# Side-chain substitutions in an antibody against a Spiroplasma Asp23/Gls24 protein

A binder at this site had to cover a hydrophobic helical patch while also meeting strands of mixed charge and an acidic loop. The target was an Asp23/Gls24 family envelope stress response protein from an unclassified Spiroplasma, possibly a single domain of it, and the binder was an antibody Fv. All structures and outcomes were computed rather than measured.

Target sequence: MKLIDVDKIAHIIKQVVSITPGVVAFAYSRENKENEDAIALEKDITPAIDVKKIEPNHYGVKIHIISSIHTNIFEVLQEVQHRVKYELEKQMEFDSNFKIDICIDDLISE

Starting antibody: VH: EVQLVESGGGLVQPGGSLRLSCATSGYKFILYAIHWMRQAPGKGLEWVAGIITYFRITSHNQRFMDRFTISVDKSTSTAYMQMNSLRAEDTAVYYCARGTKLSLDLSDVEFDVWGQGTLVTVSS VL: DIQMTQSPSSLSASVGDRVTITCRASQDIEIYLNWYQQKPGKAPKLLIYYADDLQSGVPSRFSGSGSGTDYTLTISSLQPEDFATYYCQQSYSSPLTFGQGTKVEIK

Folding the sequences together gives this model.
């Protein structure tokens, strides 16, 4: 099994996503039996990131966010996906391919 | 408590129409896709269609062509499936199920909550 | 369309047995594979998603594995409540497709 540096991946994702217009926070909603609102993560955003190995040098990354309802949600999803994919592949020296999926776990008015 | 409840099933003659409803409660409707599956008596599961509720973007199983269409009413948190030109082979229990949280992909999905199903019988 | 083939079609086992059900896709589905349990007269219940992730509230005796075209659901110690039909389902591409089902009977 290839070792993946989850902390490096999370750091890159945090830098890219935190400056994306329309993103309010990273989300945690994976609690047992939870069907409540997502919890905004403050410092450690690793719980919002799911990394799965698809095959050697090919990883799936799912990122959970909270977005503002007052933005173009379609563009938020597209921009986050495209920018994260590019930065991950670039900062990993194009040695690995990443499939990036973005899920909005909650929409808020503020 | 998350609930999906199907209704609108019943007995219909070939060539007829039915409208199925999927009433949802206990969660934010616009944050999840809704999909329809069916199961003929004694048979396996078959995917019919799905909708990204926020965007009203749909995907349909082409084997049903244009006979089945899905829609949503955001104000009542309800999904619908209009079934037209029904045939005997459409006899099945029809389920709605909650899909993946809001994203742009209707195929990357797991169905974590299902309704109880509604029986549609197409018979002379 | 991606065809999903389950094996076996049915099996009979005793409480405590290790049970294995396989699912083969007609093309690479890149771990986009879910497993469901369905008891008679009930709706399906999600067990496993992304090939090996256990759904919340599902007992740890259930596990999934596989990649590419070959996937496996394992019940490590069969319990009486595990009598059901099991379905795999690919979530790689539209149209979404299910396996034909595997009926597990308790002796």
């Amino acid at each position: 099994m290839k070792l993946i540096d989850v902390d490096k991946i999370a750091h890159i994702i945090k830098q890219v996503v935190s400056i994306t217009p329309g993103v309010v926070a990273f989300a945690y909603s994976r609690e047992n039996k939870e069907n409540e609102d997502a919890i905004a993560l403050e410092k450690d955003i690793t719980p919002a990131i799911d990394v799965k190995k698809i095959e050697p040098n090919h990883y799936g990354v799912k990122i959970h966010i909270i977005s503002s309802i007052h933005t173009n949600i379609f563009e938020v999803l597209q921009e986050v996906q495209h920018r994260v994919k590019y930065e991950l592949e670039k900062q990993m020296e194009f040695d690995s391919n990443f499939k990036i999926d973005i899920c909005i776990d909650d929409l808020i008015s503020e | 408590e998350v609930q999906l409840v199907e209704s609108g099933g019943g007995l219909v003659q070939p060539g007829g129409s039915l409208r199925l409803s999927c009433a949802t409660s206990g969660y934010k409707f616009i944050l999840y896709a809704i999909h329809w599956m069916r199961q003929a008596p004694g048979k396996g599961l078959e995917w019919v269609a799905g909708i990204i509720t926020y965007f009203r973007i749909t995907s349909h199983n082409q084997r049903f062509m244009d006979r089945f269409t899905i829609s949503v009413d955001k104000s009542t948190s309800t999904a619908y499936m209009q079934m037209n030109s029904l045939r005997a082979e459409d006899t099945a229990v029809y389920y709605c199920a909650r899909g993946t949280k809001l994203s742009l992909d209707l195929s990357d999905v797991e169905f974590d909550v299902w309704g109880q199903g509604t029986l549609v019988t197409v018979s002379s | 369309d991606i065809q999903m083939t389950q094996s076996p079609s049915s099996l009979s086992a005793s409480v405590g047995d290790r049970v294995t059900i396989t699912c083969r896709a007609s093309q690479d589905i890149e771990i986009y594979l879910n497993w469901y349990q369905q008891k008679p007269g009930k709706a399906p219940k999600l067990l496993i998603y992304y090939a090996d992730d256990l759904q919340s509230g599902v007992p740890s005796r259930f596990s999934g594995s596989g990649s590419g075209t070959d996937y496996t659901l394992t019940i490590s110690s069969l319990q009486p409540e595990d009598f059901a039909t099991y379905y795999c389902q690919q979530s790689y591409s539209s149209p979404l497709t299910f396996g034909q089902g595997t009926k597990v009977e308790i002796k």

Residues are numbered sequentially along each chain, not by an antibody numbering scheme. Initially, heavy-chain aromatic and leucine side chains covered target I73, F74, L77 and L107, while the light chain lay over the strand bearing target K52 and I54. Each mutant was made from, and compared with, the best design so far, called the parent sequence.

1. For the heavy-chain Y54→F mutant, the predicted strength of binding persisted. Either ring at this CDR-H2 position rested against target I73 and L107, suggesting that these nonpolar neighbours had little use for the hydroxyl. The parent sequence was retained.

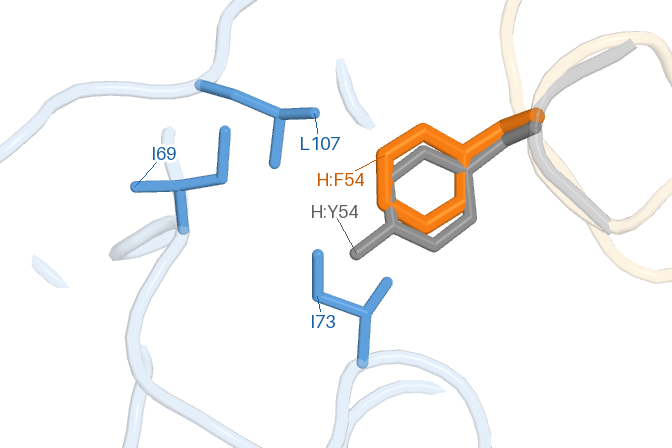
Heavy-chain Y54→F is shown with the old side chain in gray, the new one in orange, and target I69, I73 and L107 in blue. These views use one predicted model apiece and draw its polar contacts as dashes; a bond that most other predictions lack is treated as absent in the text.

2. Predicted affinity following heavy-chain L104→W decreased, and the mutant was dropped. In CDR-H3, leucine had fitted against F74 and L77 of the target helix. Tryptophan kept L77 but exchanged F74 for polar target Q81, probably because the indole was too large for the original space.

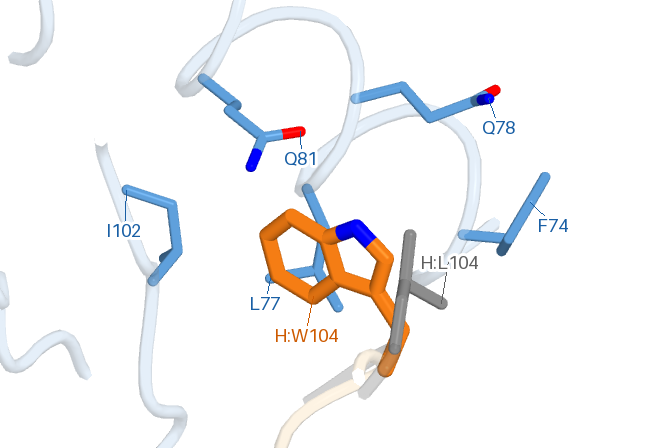
Heavy-chain L104→W is shown with target F74, L77, Q78 and Q81.

3. Heavy-chain D108→N was expected to improve binding. This CDR-H3 aspartate had formed a salt bridge with target K62 but also lay near the like charge of target D101. Asparagine gave up the bridge and hydrogen-bonded to D101, while light-chain Y32 moved its hydrogen bond from target K99 to D101. Relief of repulsion apparently outweighed the lost ion pair. This mutant became the parent sequence.

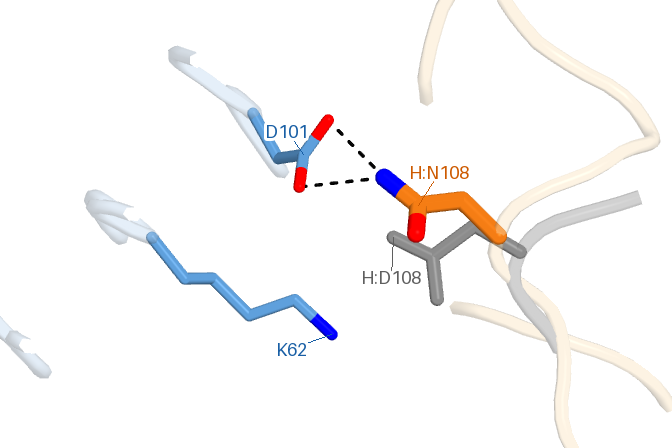
Heavy-chain D108→N is shown with target K62 and D101.

4. With heavy-chain L102→F and light-chain D52→F, D53→S and S56→G, the modelled strength of binding fell sharply. Heavy-chain L102 had lain against target I104 and shared a main-chain hydrogen bond with it; phenylalanine lost both and met target L77 instead. The CDR-L2 salt bridges to target K52 also vanished, although the new serine hydrogen-bonded to it. Either loss could have mattered, and the set was discarded.

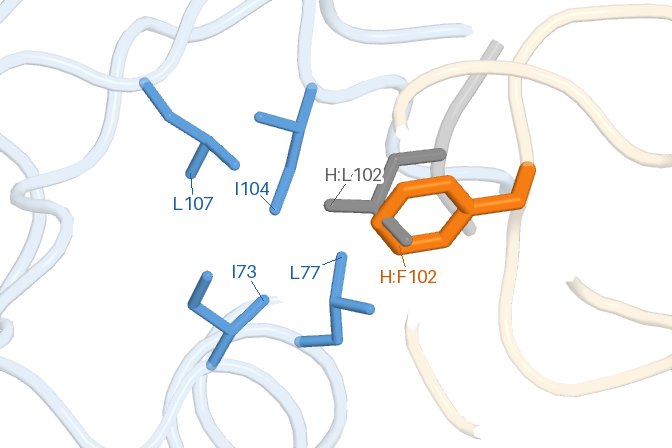
Heavy-chain L102→F is shown with target I73, L77, I104 and L107.

5. After heavy-chain Y32→R and V109→T, computed affinity increased. The CDR-H1 tyrosine had lacked a steady partner, whereas arginine formed a salt bridge with target E36. Position 109 made no lasting contact in either form. A positive charge plausibly suited the acidic loop, but neither substitution was tested alone. Both entered the parent sequence.

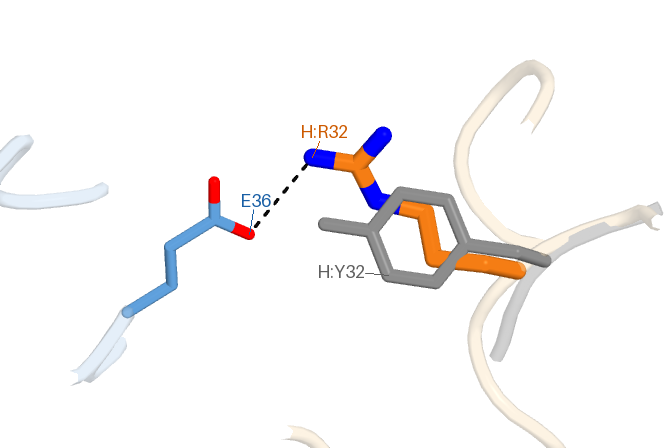
Heavy-chain Y32→R is shown with target E36.

6. Heavy-chain S103→Y was predicted to weaken binding and was not kept. Serine had only grazed target L77 and I102. Tyrosine lay against target D101 and I102 and hydrogen-bonded to target Q81, but heavy-chain R32 and R98 lost their bridges to target E36. A large ring in the middle of CDR-H3 may have shifted the antibody's seating.

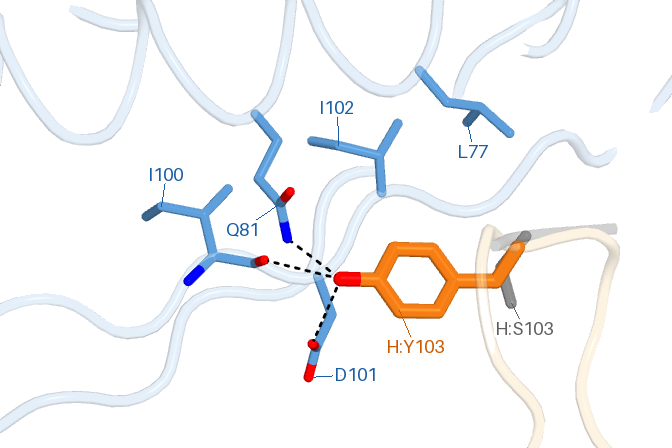
Heavy-chain S103→Y is shown with target L77, Q81, D101 and I102.

7. For the mutant combining heavy-chain R32→Y and K101→P with light-chain S94→N and P95→T, predicted binding held level. The bridge from heavy-chain R32 to target E36 disappeared, as did the polar bonds from heavy-chain K101 to target S29 and D105. Both CDR-L3 positions stayed clear of the target. A new hydrogen bond from heavy-chain S103 to the target I102 backbone may have compensated. The parent sequence stood.

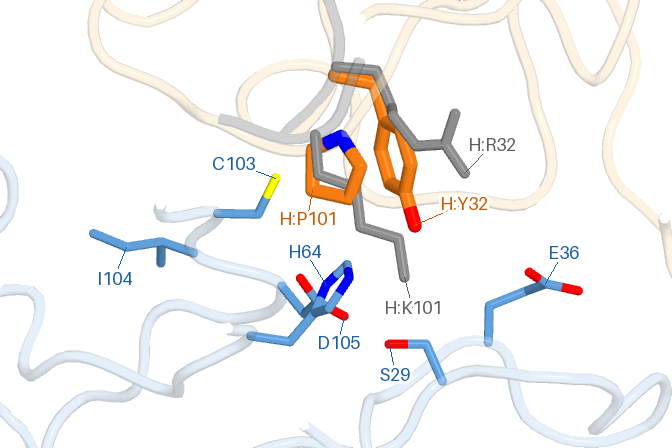
Heavy-chain K101→P and R32→Y are shown with target S29, E36, C103 and D105.

8. Modelled affinity following heavy-chain L31→Y decreased. Like leucine, tyrosine covered target D106 and L107, and it added hydrogen bonds to D106 and the L107 backbone. Nearby, heavy-chain R32 and R98 left target E36, with R98 turning to target E34. These contacts did not clearly explain the decline, though the extra bulk may have fitted poorly. Leucine stayed.

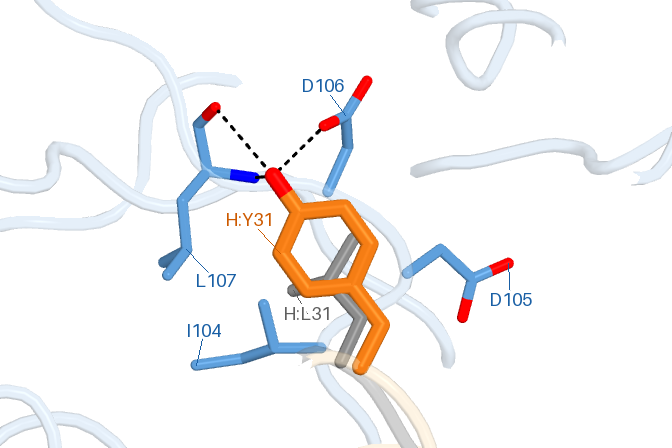
Heavy-chain L31→Y is shown with target D105, D106 and L107.

9. Heavy-chain K101→P alone was expected to leave binding as it was. Proline gave up the hydrogen bond to target S29 and the salt bridge to target D105, yet still nestled against target C103 and D105. Nonpolar contact therefore seemed sufficient at this CDR-H3 position. The substitution was not adopted.

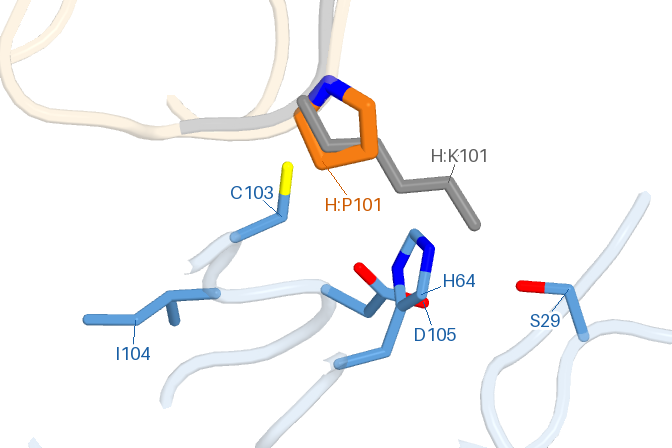
Heavy-chain K101→P is shown with target S29, H64, C103 and D105.

10. For the light-chain D53→Y mutant, the computed strength of binding persisted. Aspartate had paired with target K52 while lying close to acidic target D50. Tyrosine leaned against both and hydrogen-bonded to D50, apparently an even trade of attraction for relief of repulsion. The parent sequence was kept.

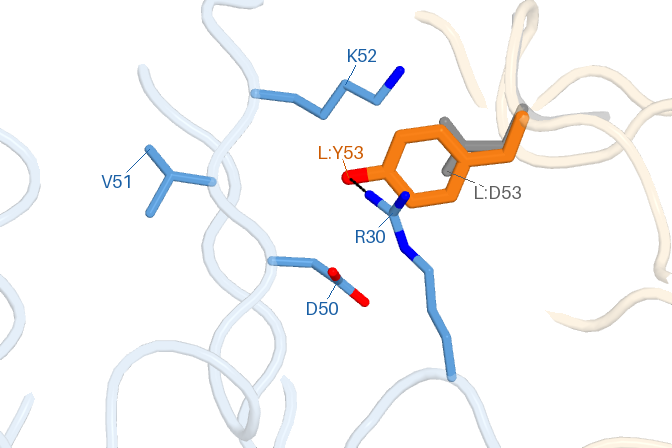
Light-chain D53→Y is shown with target D50 and K52.

11. Predicted affinity following light-chain D52→E was maintained. The longer acid lost the salt bridge to target K52 and found no regular partner. That bridge was perhaps worth little while neighbouring light-chain D53 served the same lysine. Aspartate remained.

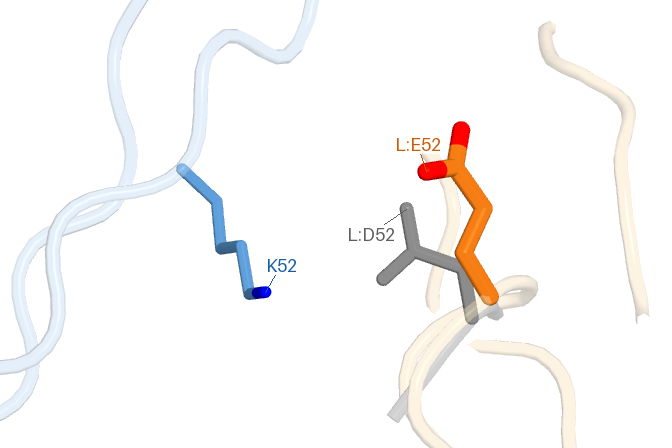
Light-chain D52→E is shown with target K52.

12. Heavy-chain F55→N with light-chain S56→N was expected to make little difference to binding. The CDR-H2 phenylalanine had spanned target I73, F74 and L77; asparagine reached only F74. However, heavy-chain L102 took up contact with I73, possibly offsetting the loss. Light-chain position 56 hydrogen-bonded to target E31 in both forms. Neither substitution was carried forward.

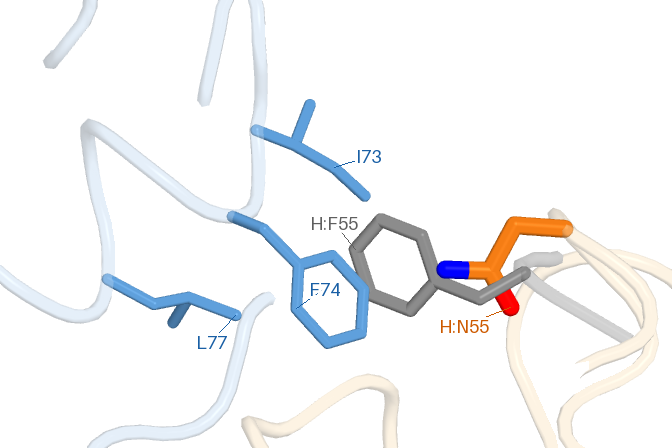
Heavy-chain F55→N is shown with target I73, F74 and L77.

13. With heavy-chain R32→Y, I57→T, S107→T and E110→Y, the modelled strength of binding persisted. Tyrosine at position 32 hydrogen-bonded to target E34 in place of the salt bridge to target E36. Position 57 lost a faint contact with target F74, and the other substitutions engaged nothing steadily. As in mutant 7, the arginine appeared replaceable when other changes accompanied it. The parent sequence stood.

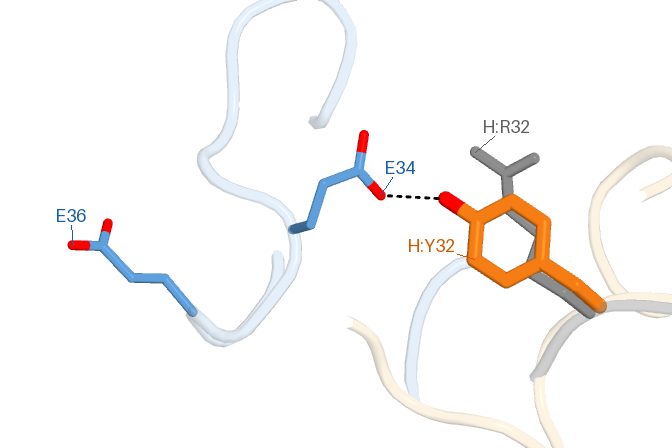
Heavy-chain R32→Y is shown with target E34 and E36.

14. After heavy-chain F55→L and R98→Y, predicted affinity decreased steeply, and the mutant was rejected. The original residues had covered the target helix and paired with target E36, respectively. The mutant could not be placed reliably on the target, so its contacts offered no explanation. Tolerance of asparagine at position 55 cast suspicion on R98→Y, at the base of CDR-H3, without isolating it.

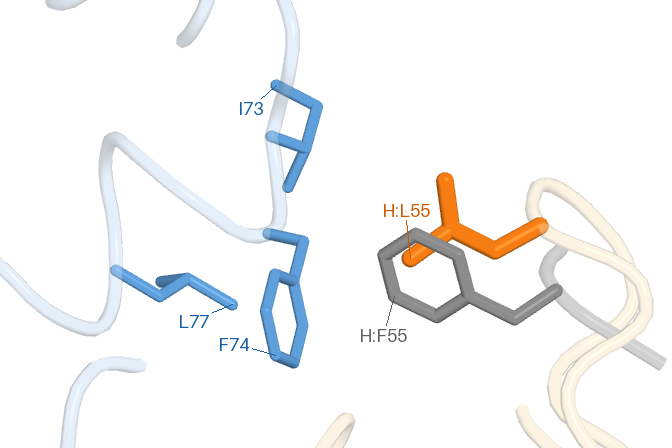
Heavy-chain F55→L is shown with target I73, F74 and L77.

15. Heavy-chain Y54→F, I57→T, D105→N and S107→I were together expected to improve binding. Heavy-chain F54 still covered target I73 and L107, N105 just brushed target D101, and T57 and I107 had no steady partners. Heavy-chain R32 moved from target E36 to E34, and heavy-chain K28 gained a bridge to target D37. Removing another acid near D101 may have helped, echoing mutant 3, but no single substitution could be credited. All entered the parent sequence.

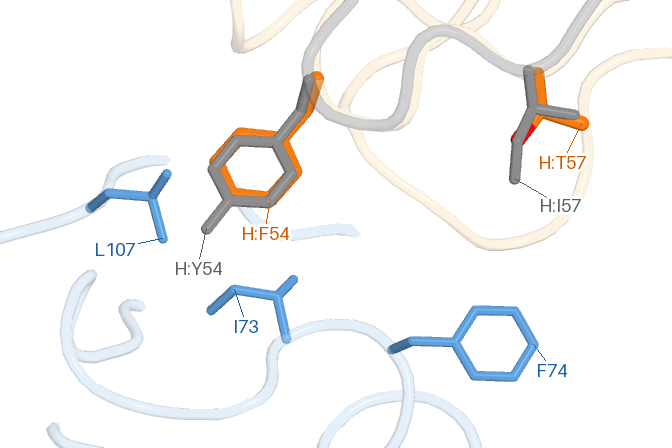
Heavy-chain Y54→F and I57→T are shown with target I73, F74 and L107.

16. For the heavy-chain L31→R and R98→K mutant, the computed strength of binding shrank greatly. Heavy-chain R31 paired with target D106 and hydrogen-bonded to the acidic loop's backbone, while heavy-chain K98 preserved the bridge to target E34. However, position 31 lost target L107, and heavy-chain F54 and F55 both left target I73. New polar bonds apparently could not repay the disturbed hydrophobic fit. The pair was discarded, with its individual effects unresolved.

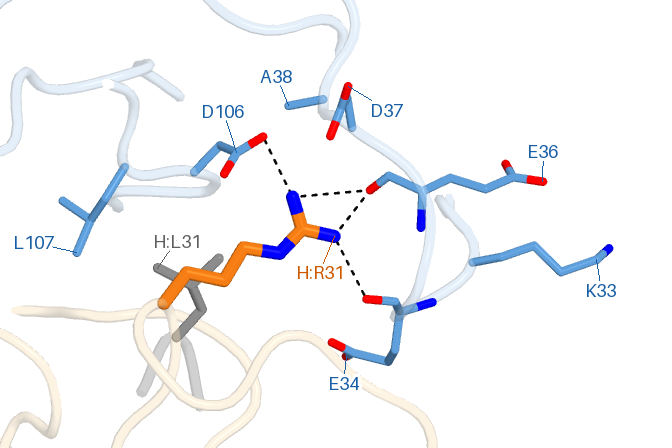
Heavy-chain L31→R is shown with target E34, E36, D106 and L107.

17. Predicted affinity following heavy-chain G26→T and light-chain Y50→D was maintained. Threonine lost glycine's slight contact with target E34 and N35. In CDR-L2, aspartate gave up tyrosine's hydrogen bond to target K62, but stayed against target K52 and formed a backbone hydrogen bond with it, perhaps an even exchange. The parent sequence was retained.

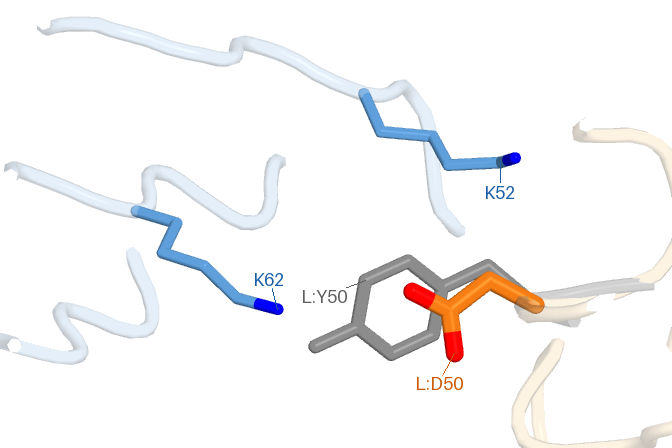
Light-chain Y50→D is shown with target K52 and K62.

Mutant 15 was the best design overall, with a confidently modelled interface and far better predicted binding than the start. It carried heavy-chain Y32→R, Y54→F, I57→T, D105→N, S107→I, D108→N and V109→T, with the light chain unchanged.

Final antibody: VH: EVQLVESGGGLVQPGGSLRLSCATSGYKFILRAIHWMRQAPGKGLEWVAGIITFFRTTSHNQRFMDRFTISVDKSTSTAYMQMNSLRAEDTAVYYCARGTKLSLNLINTEFDVWGQGTLVTVSS VL: DIQMTQSPSSLSASVGDRVTITCRASQDIEIYLNWYQQKPGKAPKLLIYYADDLQSGVPSRFSGSGSGTDYTLTISSLQPEDFATYYCQQSYSSPLTFGQGTKVEIK

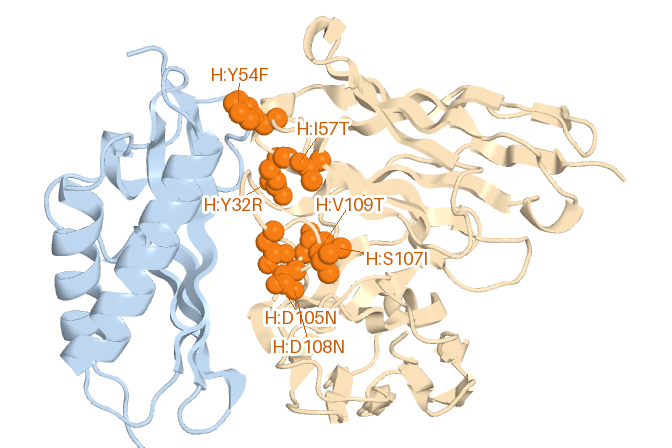
The final complex is shown with the target in pale blue, the binder in pale orange, and side chains that differ from the start as orange spheres.

For this target, the predictions favored a close hydrophobic fit built around heavy-chain leucines: L31 against target D106 and L107, L102 paired through its backbone with target I104, and L104 against target F74 and L77. Heavy-chain F54 and F55 completed the cover over target I73 and its neighbours, though both positions accepted some change. Larger residues at heavy-chain positions 31, 103 and 104 were disfavored even when they added contacts, as was the combination that enlarged position 102.

Near target D101, the predictions favored a neutral amide over an acid at heavy-chain position 108, and possibly at 105. Basic heavy-chain K28, R32 and R98 complemented the acidic loop around target E34 and D37; R32 appeared replaceable, whereas both mutants that altered R98 fared far worse, each alongside another substitution. The light-chain contacts with target K52 tolerated individual changes. Overall, the predictions favored removing like-charge encounters and avoiding new hydrogen bonds or salt bridges that came at the expense of the existing fit.